Mutating a minibinder against ribosomal protein S6

The target is 30S ribosomal protein S6 from Kallipyga.

Target sequence: MNQYEMVVILRADVEEEDRKKVLNRLIDAIDETGKVLDLDEWGNRKLAYPIDFKKDGYYVVLTYEAEPETVQEVERRARILDNILRYLTVKKEA

Starting binder sequence: GLEEQVEYEDLSPEERKKFEKPQGELAEEALKKGKPELLIRLAILEPPYAKAIFRFFYKILKKRLSKKQLEKFKREARKFKDKIPGAEEILKED

Structure prediction before any mutation:
């Protein structure tokens, strides 16, 4: 298994319960054959927009061990979940 | 890609403040966690602003990281040069 670190920005305008459901969908894919190492919720932050932009994002850093096929499934789920605005996964070097 | 970048120099003083405060908070969080490389990914996640955000993060990191830590950051950032317009030019500035 390799280690991965995924930055996820979720919609800030959802209730905490719905946010947990979204995160649990990603975690459920990992837990089938891998392991979550850390779930670090940074919370609501302003997006970088230079005009009177009022939108925030909810920032989460998810660190996990998985096979490459699991990473593909996690990213597939992230792509289709309406409450996820942005995500990026990086393989951590040993 | 082909996306036009927002130039930092074109921002009003108020727009710069609205830009710098949240990006500074992200930089402090990443530094507290010992993960300055996360800032590369955070810049990539906002494509029209990736150059401006990365330049701002790099300015902070030049003051906060040791020479050894900064060289490690630069090596990591070069892996993503195609996703941050102007990254190589920014990294050569001293």
């Amino acid at each position: 298994m390799n280690q991965y670190e995924m930055v996820v920005i979720l919609r800030a305008d959802v209730e905490e319960e719905d946010r947990k459901k979204v995160l649990n969908r990603l975690i459920d894919a990992i837990d089938e054959t891998g392991k979550v190492l850390d779930l670090d919720e940074w919370g609501n932050r302003k997006l970088a927009y230079p005009i009177d932009f009022k939108k925030d994002g909810y920032y989460v850093v998810l660190t996990y061990e998985a096979e490459p096929e699991t990473v593909q499934e996690v990213e597939r789920r992230a792509r289709i979940l309406d409450n996820i605005l942005r995500y990026l996964t990086v393989k951590k070097e040993a | 890609g082909l996306e036009e970048q927002v130039e930092y120099e074109d921002l009003s003083p108020e727009e710069r403040k609205k830009f710098e405060k949240p990006q500074g908070e992200l930089a402090e969080e990443a530094l507290k966690k010992g993960k300055p490389e996360l800032l590369i990914r955070l810049a990539i996640l906002e494509p029209p602003y990736a150059k401006a955000i990365f330049r701002f993060f790099y300015k902070i990191l030049k003051k906060r990281l040791s020479k050894k830590q900064l060289e490690k950051f630069k090596r990591e950032a070069r892996k993503f040069k195609d996703k941050i317009p102007g990254a190589e030019e920014i990294l050569k500035e001293d």

All structures and binding effects described here are inferred by computation, not observed in experiments.

Round 1. What happens when K33F and E46I are made together in the starting design, the first parent?

Prediction: The result is a far poorer predicted binder, with no reliable placement on the target. In the parent, binder Lys33 forms a salt bridge with target Asp40 and rests against target Trp42, while binder Glu46 contacts target Leu47 and hydrogen-bonds to the backbone of target Ala48. Hydrophobic side chains cannot make those polar links, which may explain the loss, though either mutation could be responsible. Neither is kept.

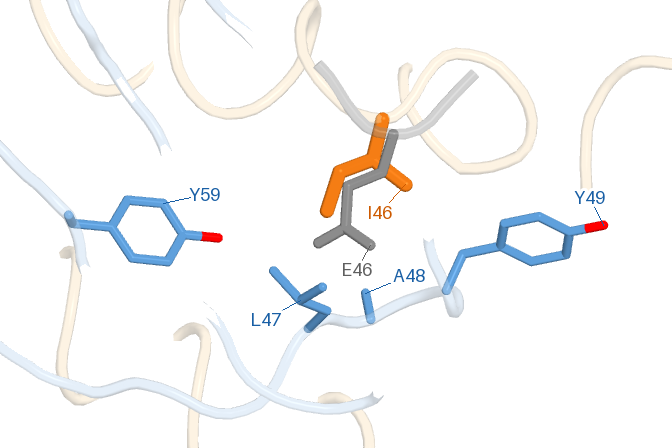
E46I near target Leu47, Ala48, Tyr49 and Tyr59, with the old side chain gray, the new one orange and target residues blue. The close-ups each come from a single predicted structure, whose polar contacts are dashed; some don't hold up in repeat predictions, and the text doesn't count them.

Round 2. How does R41Q, in the binder's second helix, compare with the parent?

Prediction: It is a better predicted binder and becomes the new parent. Binder Arg41 forms a salt bridge with target Glu5 and lies across target Val7, Leu88 and Val90. Glutamine preserves those nonpolar contacts and trades the salt bridge for hydrogen bonds to the backbone of target Glu5 and Leu88. An amide can both donate and accept hydrogen bonds, which probably suits these strands better than a positive charge does.

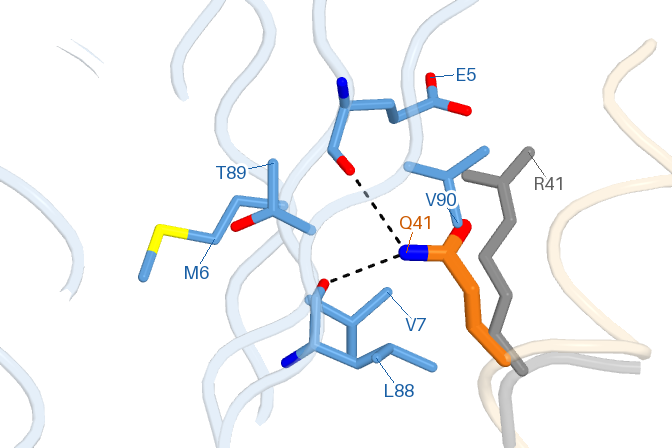
R41Q with target Glu5, Val7, Leu88 and Val90.

Round 3. What do E25K and L38K do as a pair?

Prediction: They give a much poorer predicted binder, and the parent stays. Binder Glu25 only grazes target Arg45, whereas binder Leu38 sits against target Glu5, Trp42 and Val61. The mutant has no dependable modelled complex to inspect. Putting a charge beside tryptophan and valine is a plausible cost, but this round cannot separate the mutations.

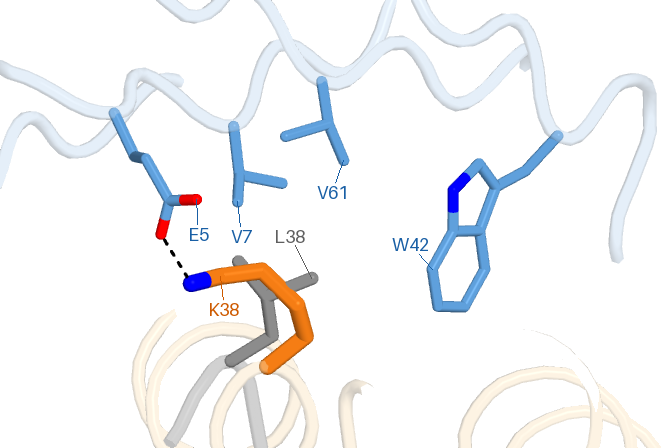
L38K among target Glu5, Val7, Trp42 and Val61.

Round 4. What is the effect of L45Y, further along the second helix?

Prediction: This mutant is a far poorer predicted binder and is discarded. Binder Leu45 nestles among target Val7, Ile9, Arg86, Tyr87 and Leu88. Tyrosine retains Ile9 and Arg86, including the backbone hydrogen bond to the latter, but loses the rest. Binder Tyr49 also parts from target Ala48. The site seems to fit a branched aliphatic side chain better than a long ring with a polar tip.

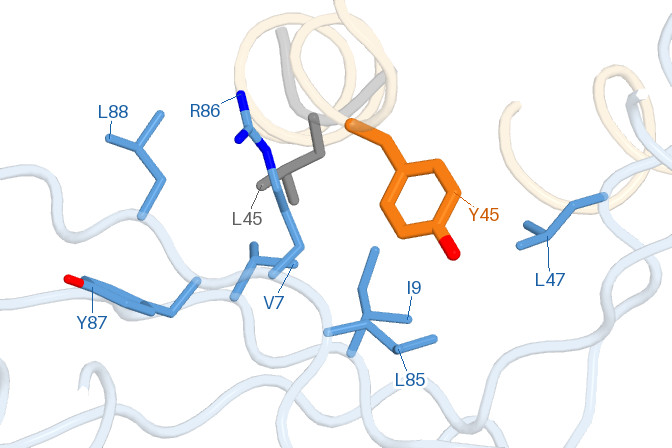
L45Y with target Val7, Ile9, Arg86, Tyr87 and Leu88.

Round 5. Does P48L, in the loop after that helix, make a difference?

Prediction: The design is about as good a predicted binder as the parent, which is retained. Proline and leucine at binder position 48 both lean on target Tyr49, and the larger side chain finds no additional partner.

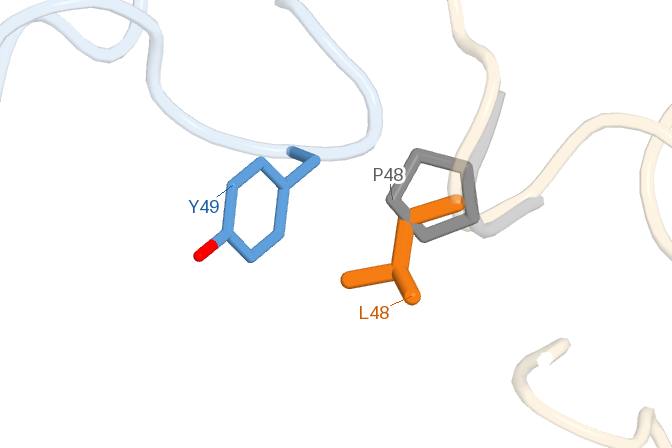
P48L beside target Tyr49.

Round 6. What about E76I, in the binder's fourth helix?

Prediction: It is a comparable predicted binder and is not carried forward. Binder Glu76 hardly reaches target Glu93. Isoleucine makes fuller contact with that glutamate, and binder Arg75 gains a salt bridge to it. These additions near the end of the target chain apparently count for little.

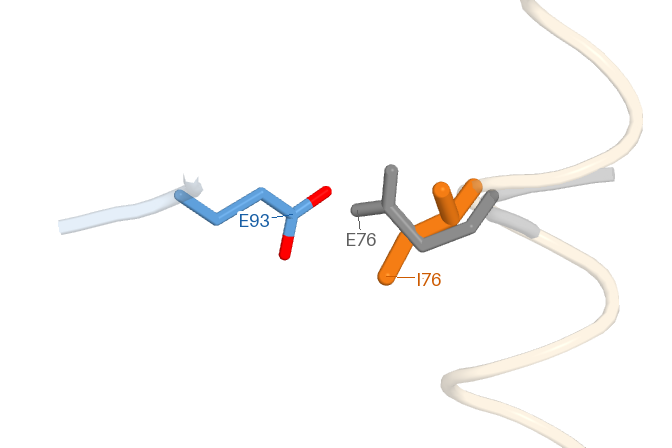
E76I beside target Glu93.

Round 7. How does the design fare with F19Y and K35R?

Prediction: It becomes a much poorer predicted binder, so both are dropped. Binder Phe19 touches target Ala48, but tyrosine there holds no consistent contact with the target. At binder position 35, arginine behaves like lysine, pairing with target Glu5 while sitting near the positive charge of target Lys92. The lost contact points toward F19Y, although neither mutation is tested alone.

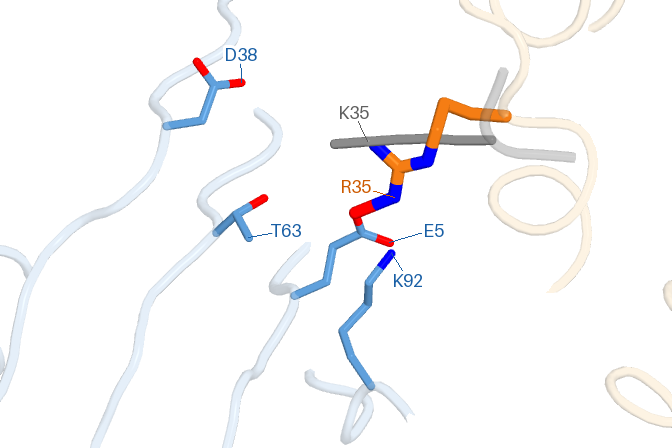
K35R with target Glu5, Asp38, Thr63 and Lys92.

Round 8. What follows from A30L, in the binder's first helix?

Prediction: A far poorer predicted binder results, and the parent stands. Binder Ala30 just brushes target Trp42, and leucine presses against it more fully. Along the same helix, however, binder Pro22 loses target Lys46, binder Leu26 loses target Tyr59, and binder Glu29 loses target Trp42. Leucine's bulk may wedge the helix away from its other partners.

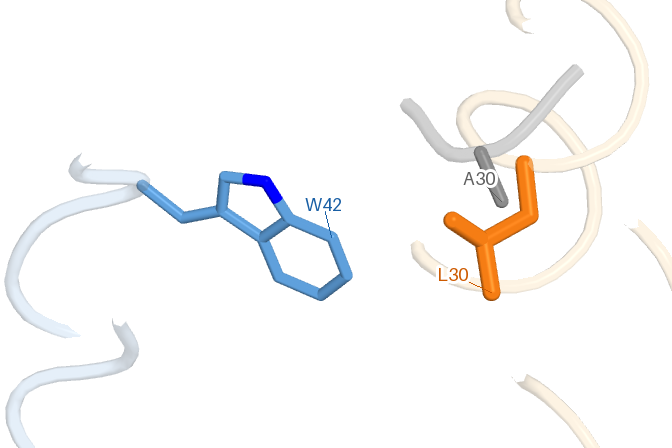
A30L beside target Trp42.

Round 9. Where do E46Q and A52L lead?

Prediction: Together they make a better predicted binder, and both join R41Q in the parent. Binder Glu46 contacts target Leu47 and Ala48 and hydrogen-bonds to the backbone of target Ala48 and Tyr49. Glutamine keeps the Ala48 bond, lies against Ala48 and Tyr49, and adds a hydrogen bond to target Tyr59. The backbone bond from binder Leu45 to target Arg86 is lost.

A neutral amide may suit this target loop because it can hydrogen-bond without burying a charge. Binder position 52 has no lasting target contact as either alanine or leucine, but it could act through the binder's fold, so the credit belongs to the pair.

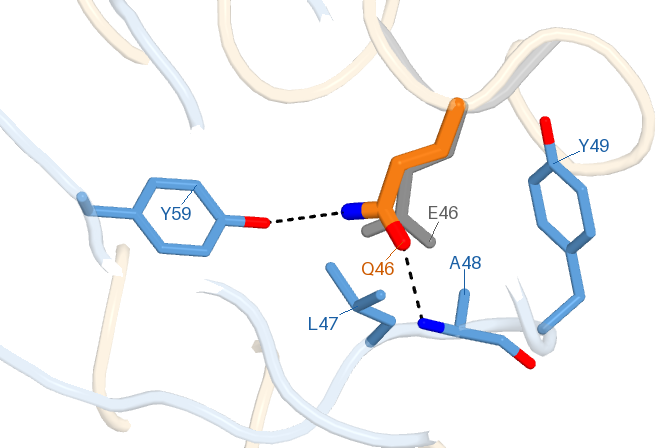
E46Q with target Leu47, Ala48, Tyr49 and Tyr59.

Round 10. What does P48D do to this parent?

Prediction: It leaves a similar predicted binder and is not adopted. Aspartate gives up the proline's contact with target Tyr49, and binder Gln46 loses its hydrogen bond to target Tyr59. Neither interaction therefore looks essential.

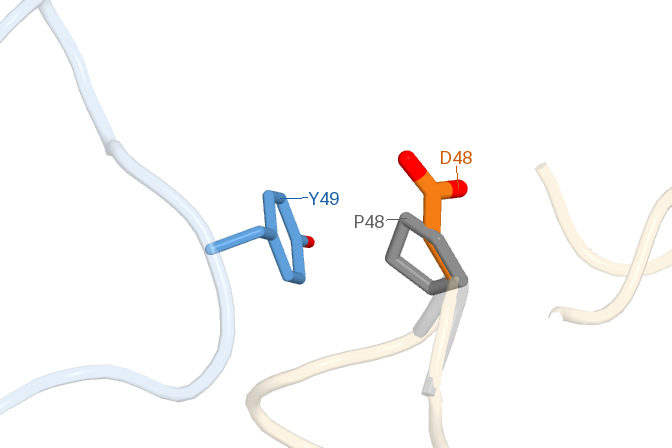
P48D with target Tyr49.

Round 11. How do E29Y and P48K work in combination?

Prediction: The mutant is neither a better nor a poorer predicted binder, and the parent continues. At binder position 29, tyrosine stays against target Trp42 and exchanges glutamate's salt bridge with target Arg45 for a hydrogen bond to target Asp40. Binder Lys48 touches target Tyr49, as proline does. Elsewhere, binder Gln46 gains contact with target Leu47, while binder Lys33 fits less closely against target Asp40. The gains and losses may simply cancel.

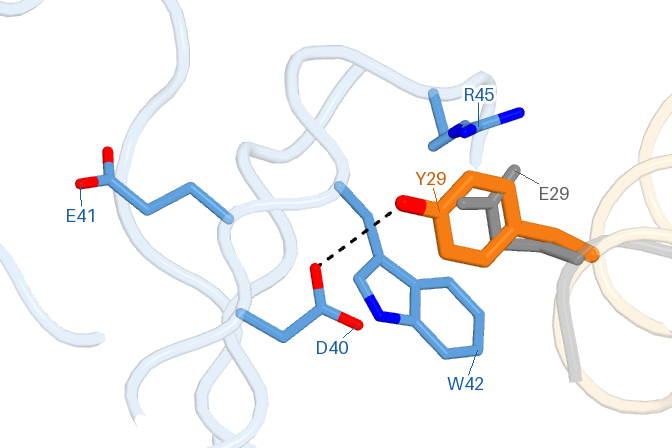
E29Y with target Asp40, Glu41, Trp42 and Arg45.

Round 12. What happens with L38K on its own?

Prediction: It is a far poorer predicted binder, so binder Leu38 stays. Lysine still reaches target Glu5, Trp42 and Val61, and adds a salt bridge to Glu5. But binder Lys35 switches from Glu5 to target Asp40, and binder Gln41 loses its bond to the Glu5 backbone. Binder Leu26 also leaves target Tyr59, while binder Ala30 meets target Trp42. The new salt bridge probably cannot repay the cost of placing a charge in a largely nonpolar site and rearranging its neighbors.

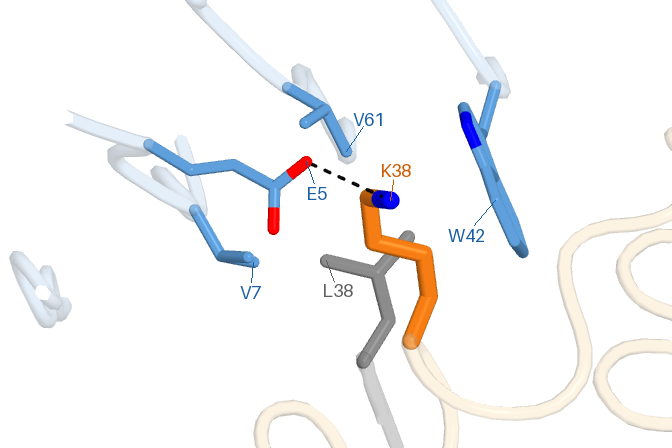
L38K with target Glu5, Val7, Trp42 and Val61.

Round 13. Does E37Q, one position earlier, change anything?

Prediction: This is a roughly equal predicted binder, and the mutation is set aside. Binder Glu37 sits near the like charge of target Glu5, and glutamine replaces that pairing with a hydrogen bond. The exchange looks favorable, and the contacts do not explain why it brings no gain.

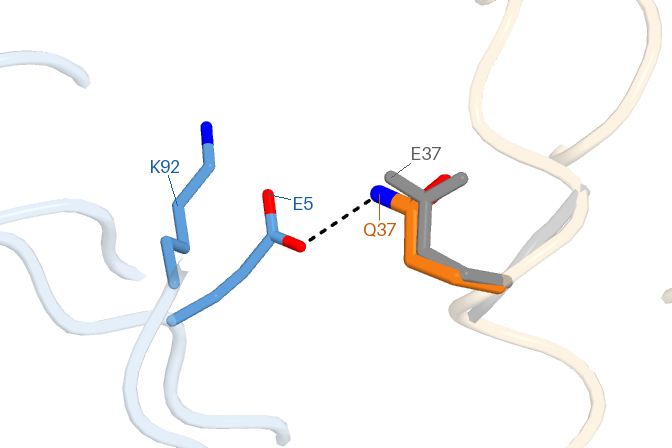
E37Q with target Glu5 and Lys92.

Round 14. What comes of combining A30E, E37D and Y49F?

Prediction: The triple mutant is a much poorer predicted binder whose position on the target is uncertain, and it is dropped. A30E puts a larger, charged group where binder Ala30 skims target Trp42. E37D shortens the acidic side chain near target Glu5. Y49F removes the hydroxyl from binder Tyr49, which rests on target Ala48 and the target's own Tyr49. Crowding at position 30 would echo round 8, but no single cause is established.

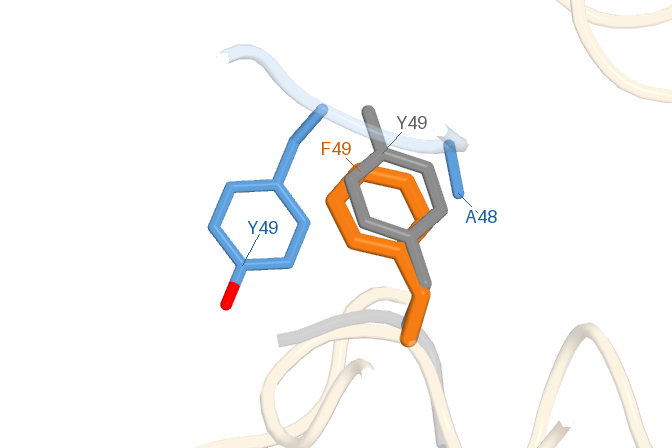
Binder mutation Y49F with target Ala48 and Tyr49.

Round 15. How does the parent respond to Q23A and P48G?

Prediction: The pair yields a poorer predicted binder and is not kept. Binder Gln23 lightly touches target Lys46, Leu47 and Ala48, whereas alanine only brushes Ala48. Glycine gives up the proline's contact with target Tyr49. Binder Gln46 loses its hold on target Ala48 and Tyr49, including its backbone hydrogen bond. New contacts, from binder Pro22 and Ile53 to target Ala48 and from binder Pro47 to target Arg86, do not compensate. Since leucine, aspartate and lysine are tolerated at position 48, glycine's flexibility or the loss of Gln23 may be what unsettles the loop.

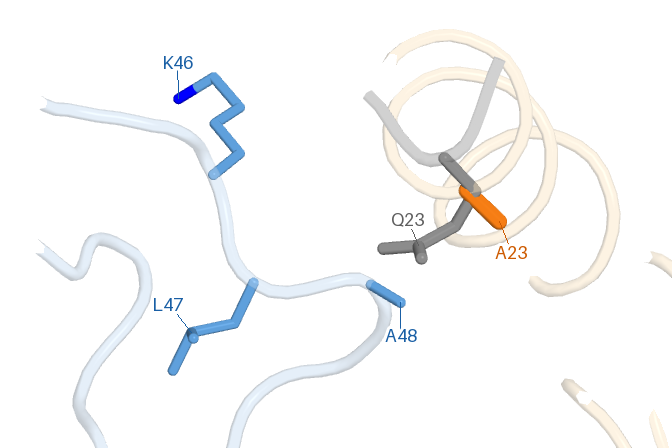
Q23A with target Lys46, Leu47 and Ala48.

Round 16. What do P22A, E29R and A30P, all in the first helix, do together?

Prediction: They produce a better predicted binder, which becomes the parent. Binder Arg29 stays on target Trp42 and forms a salt bridge with target Asp40, though it lies near target Arg45, the former partner of Glu29. Binder Pro30 sits more fully on Trp42 than alanine does, and binder Ala22 keeps only a faint contact with target Lys46. Meanwhile, binder Leu38 leaves Trp42, and binder Gln46 loses its close fit against target Ala48 and its bond to target Tyr59.

Compact proline may cover the tryptophan without the crowding suspected for leucine, and the new salt bridge may help too. None of the mutations is isolated, so their shares are unknown.

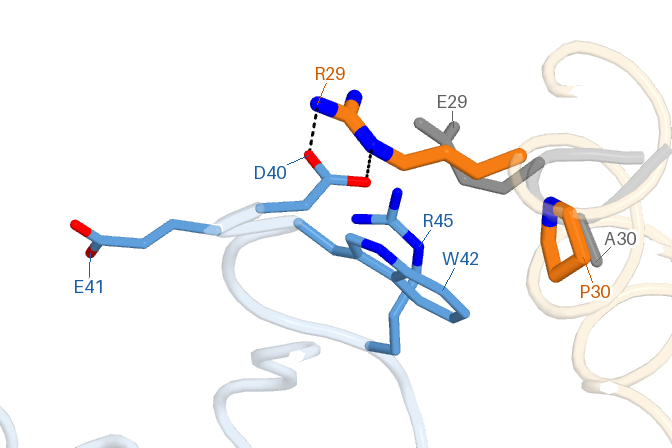
E29R and A30P with target Asp40, Glu41, Trp42 and Arg45.

Round 17. What is the effect of R29E, Q41K and Q46F?

Prediction: This combination is a poorer predicted binder, and the parent is retained. Binder Glu29 pairs with target Arg45 again in place of Asp40. Binder Lys41 keeps the contacts with target Val7, Leu88 and Val90, but swaps glutamine's backbone hydrogen bonds for a salt bridge to target Glu5. Binder Phe46 spreads over target Ile9, Leu47, Ala48 and Tyr49, yet cannot bond to the Ala48 backbone.

Among other shifts, binder Leu45 regains its backbone bond to target Arg86 but loses target Ile9, and binder Tyr49 leaves target Ala48. Losing the glutamines' hydrogen bonds is a plausible cause, though the reversal at position 29 may also matter.

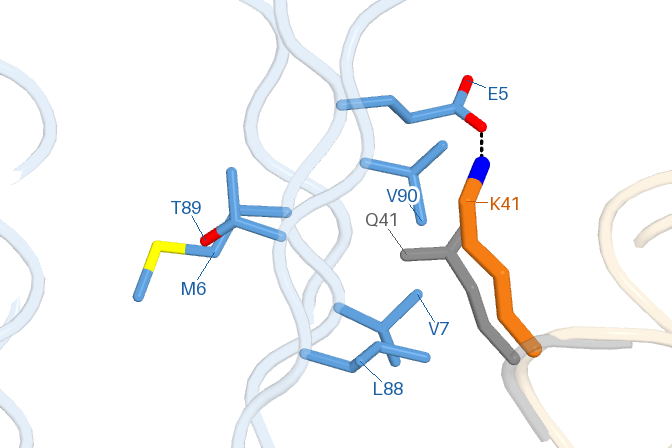
Q41K with target Glu5, Val7, Leu88 and Val90.

Which design comes out best overall?

The round 16 design, carrying P22A, E29R, A30P, R41Q, E46Q and A52L, is a far better predicted binder than the start, and its interface is modelled with confidence.

Final sequence: GLEEQVEYEDLSPEERKKFEKAQGELAERPLKKGKPELLIQLAILQPPYAKLIFRFFYKILKKRLSKKQLEKFKREARKFKDKIPGAEEILKED

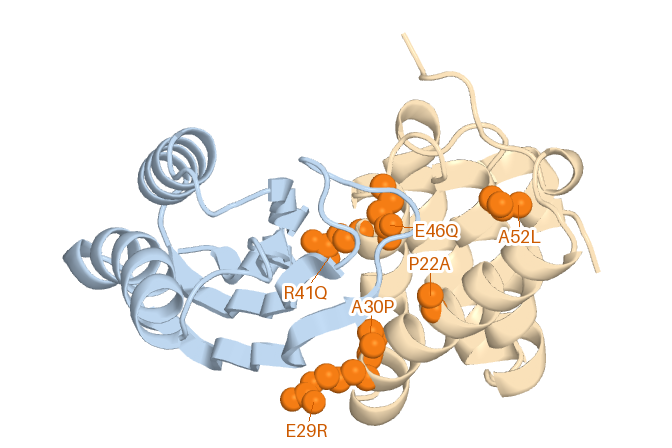
The final complex, with the target pale blue, the binder pale orange and side chains that differ from the start as orange spheres.

What does this target want from a binder?

The predictions favor nonpolar side chains over the target's strands. Binder Leu45 covers target Val7, Ile9 and Arg86 through Leu88. Binder Leu26 and Leu42, never varied here, meet target Trp42 and Tyr59. Beside these, the predictions favor amides that reach the target's backbone: binder Gln41 at target Glu5 and Leu88, and binder Gln46, introduced with Leu52, at target Ala48. Near target Trp42 they favor a compact residue at binder position 30, with binder Arg29 and Lys33 offering positive charge to target Asp40.

They disfavor lysine at binder position 38, tyrosine at 45 and leucine at 30. Hydrophobic replacements at 46 are suspect too, though tested only alongside other mutations. Binder positions 37, 48 and 76 tolerate some changes without benefit, so an added contact is best judged by what happens to the rest of the interface.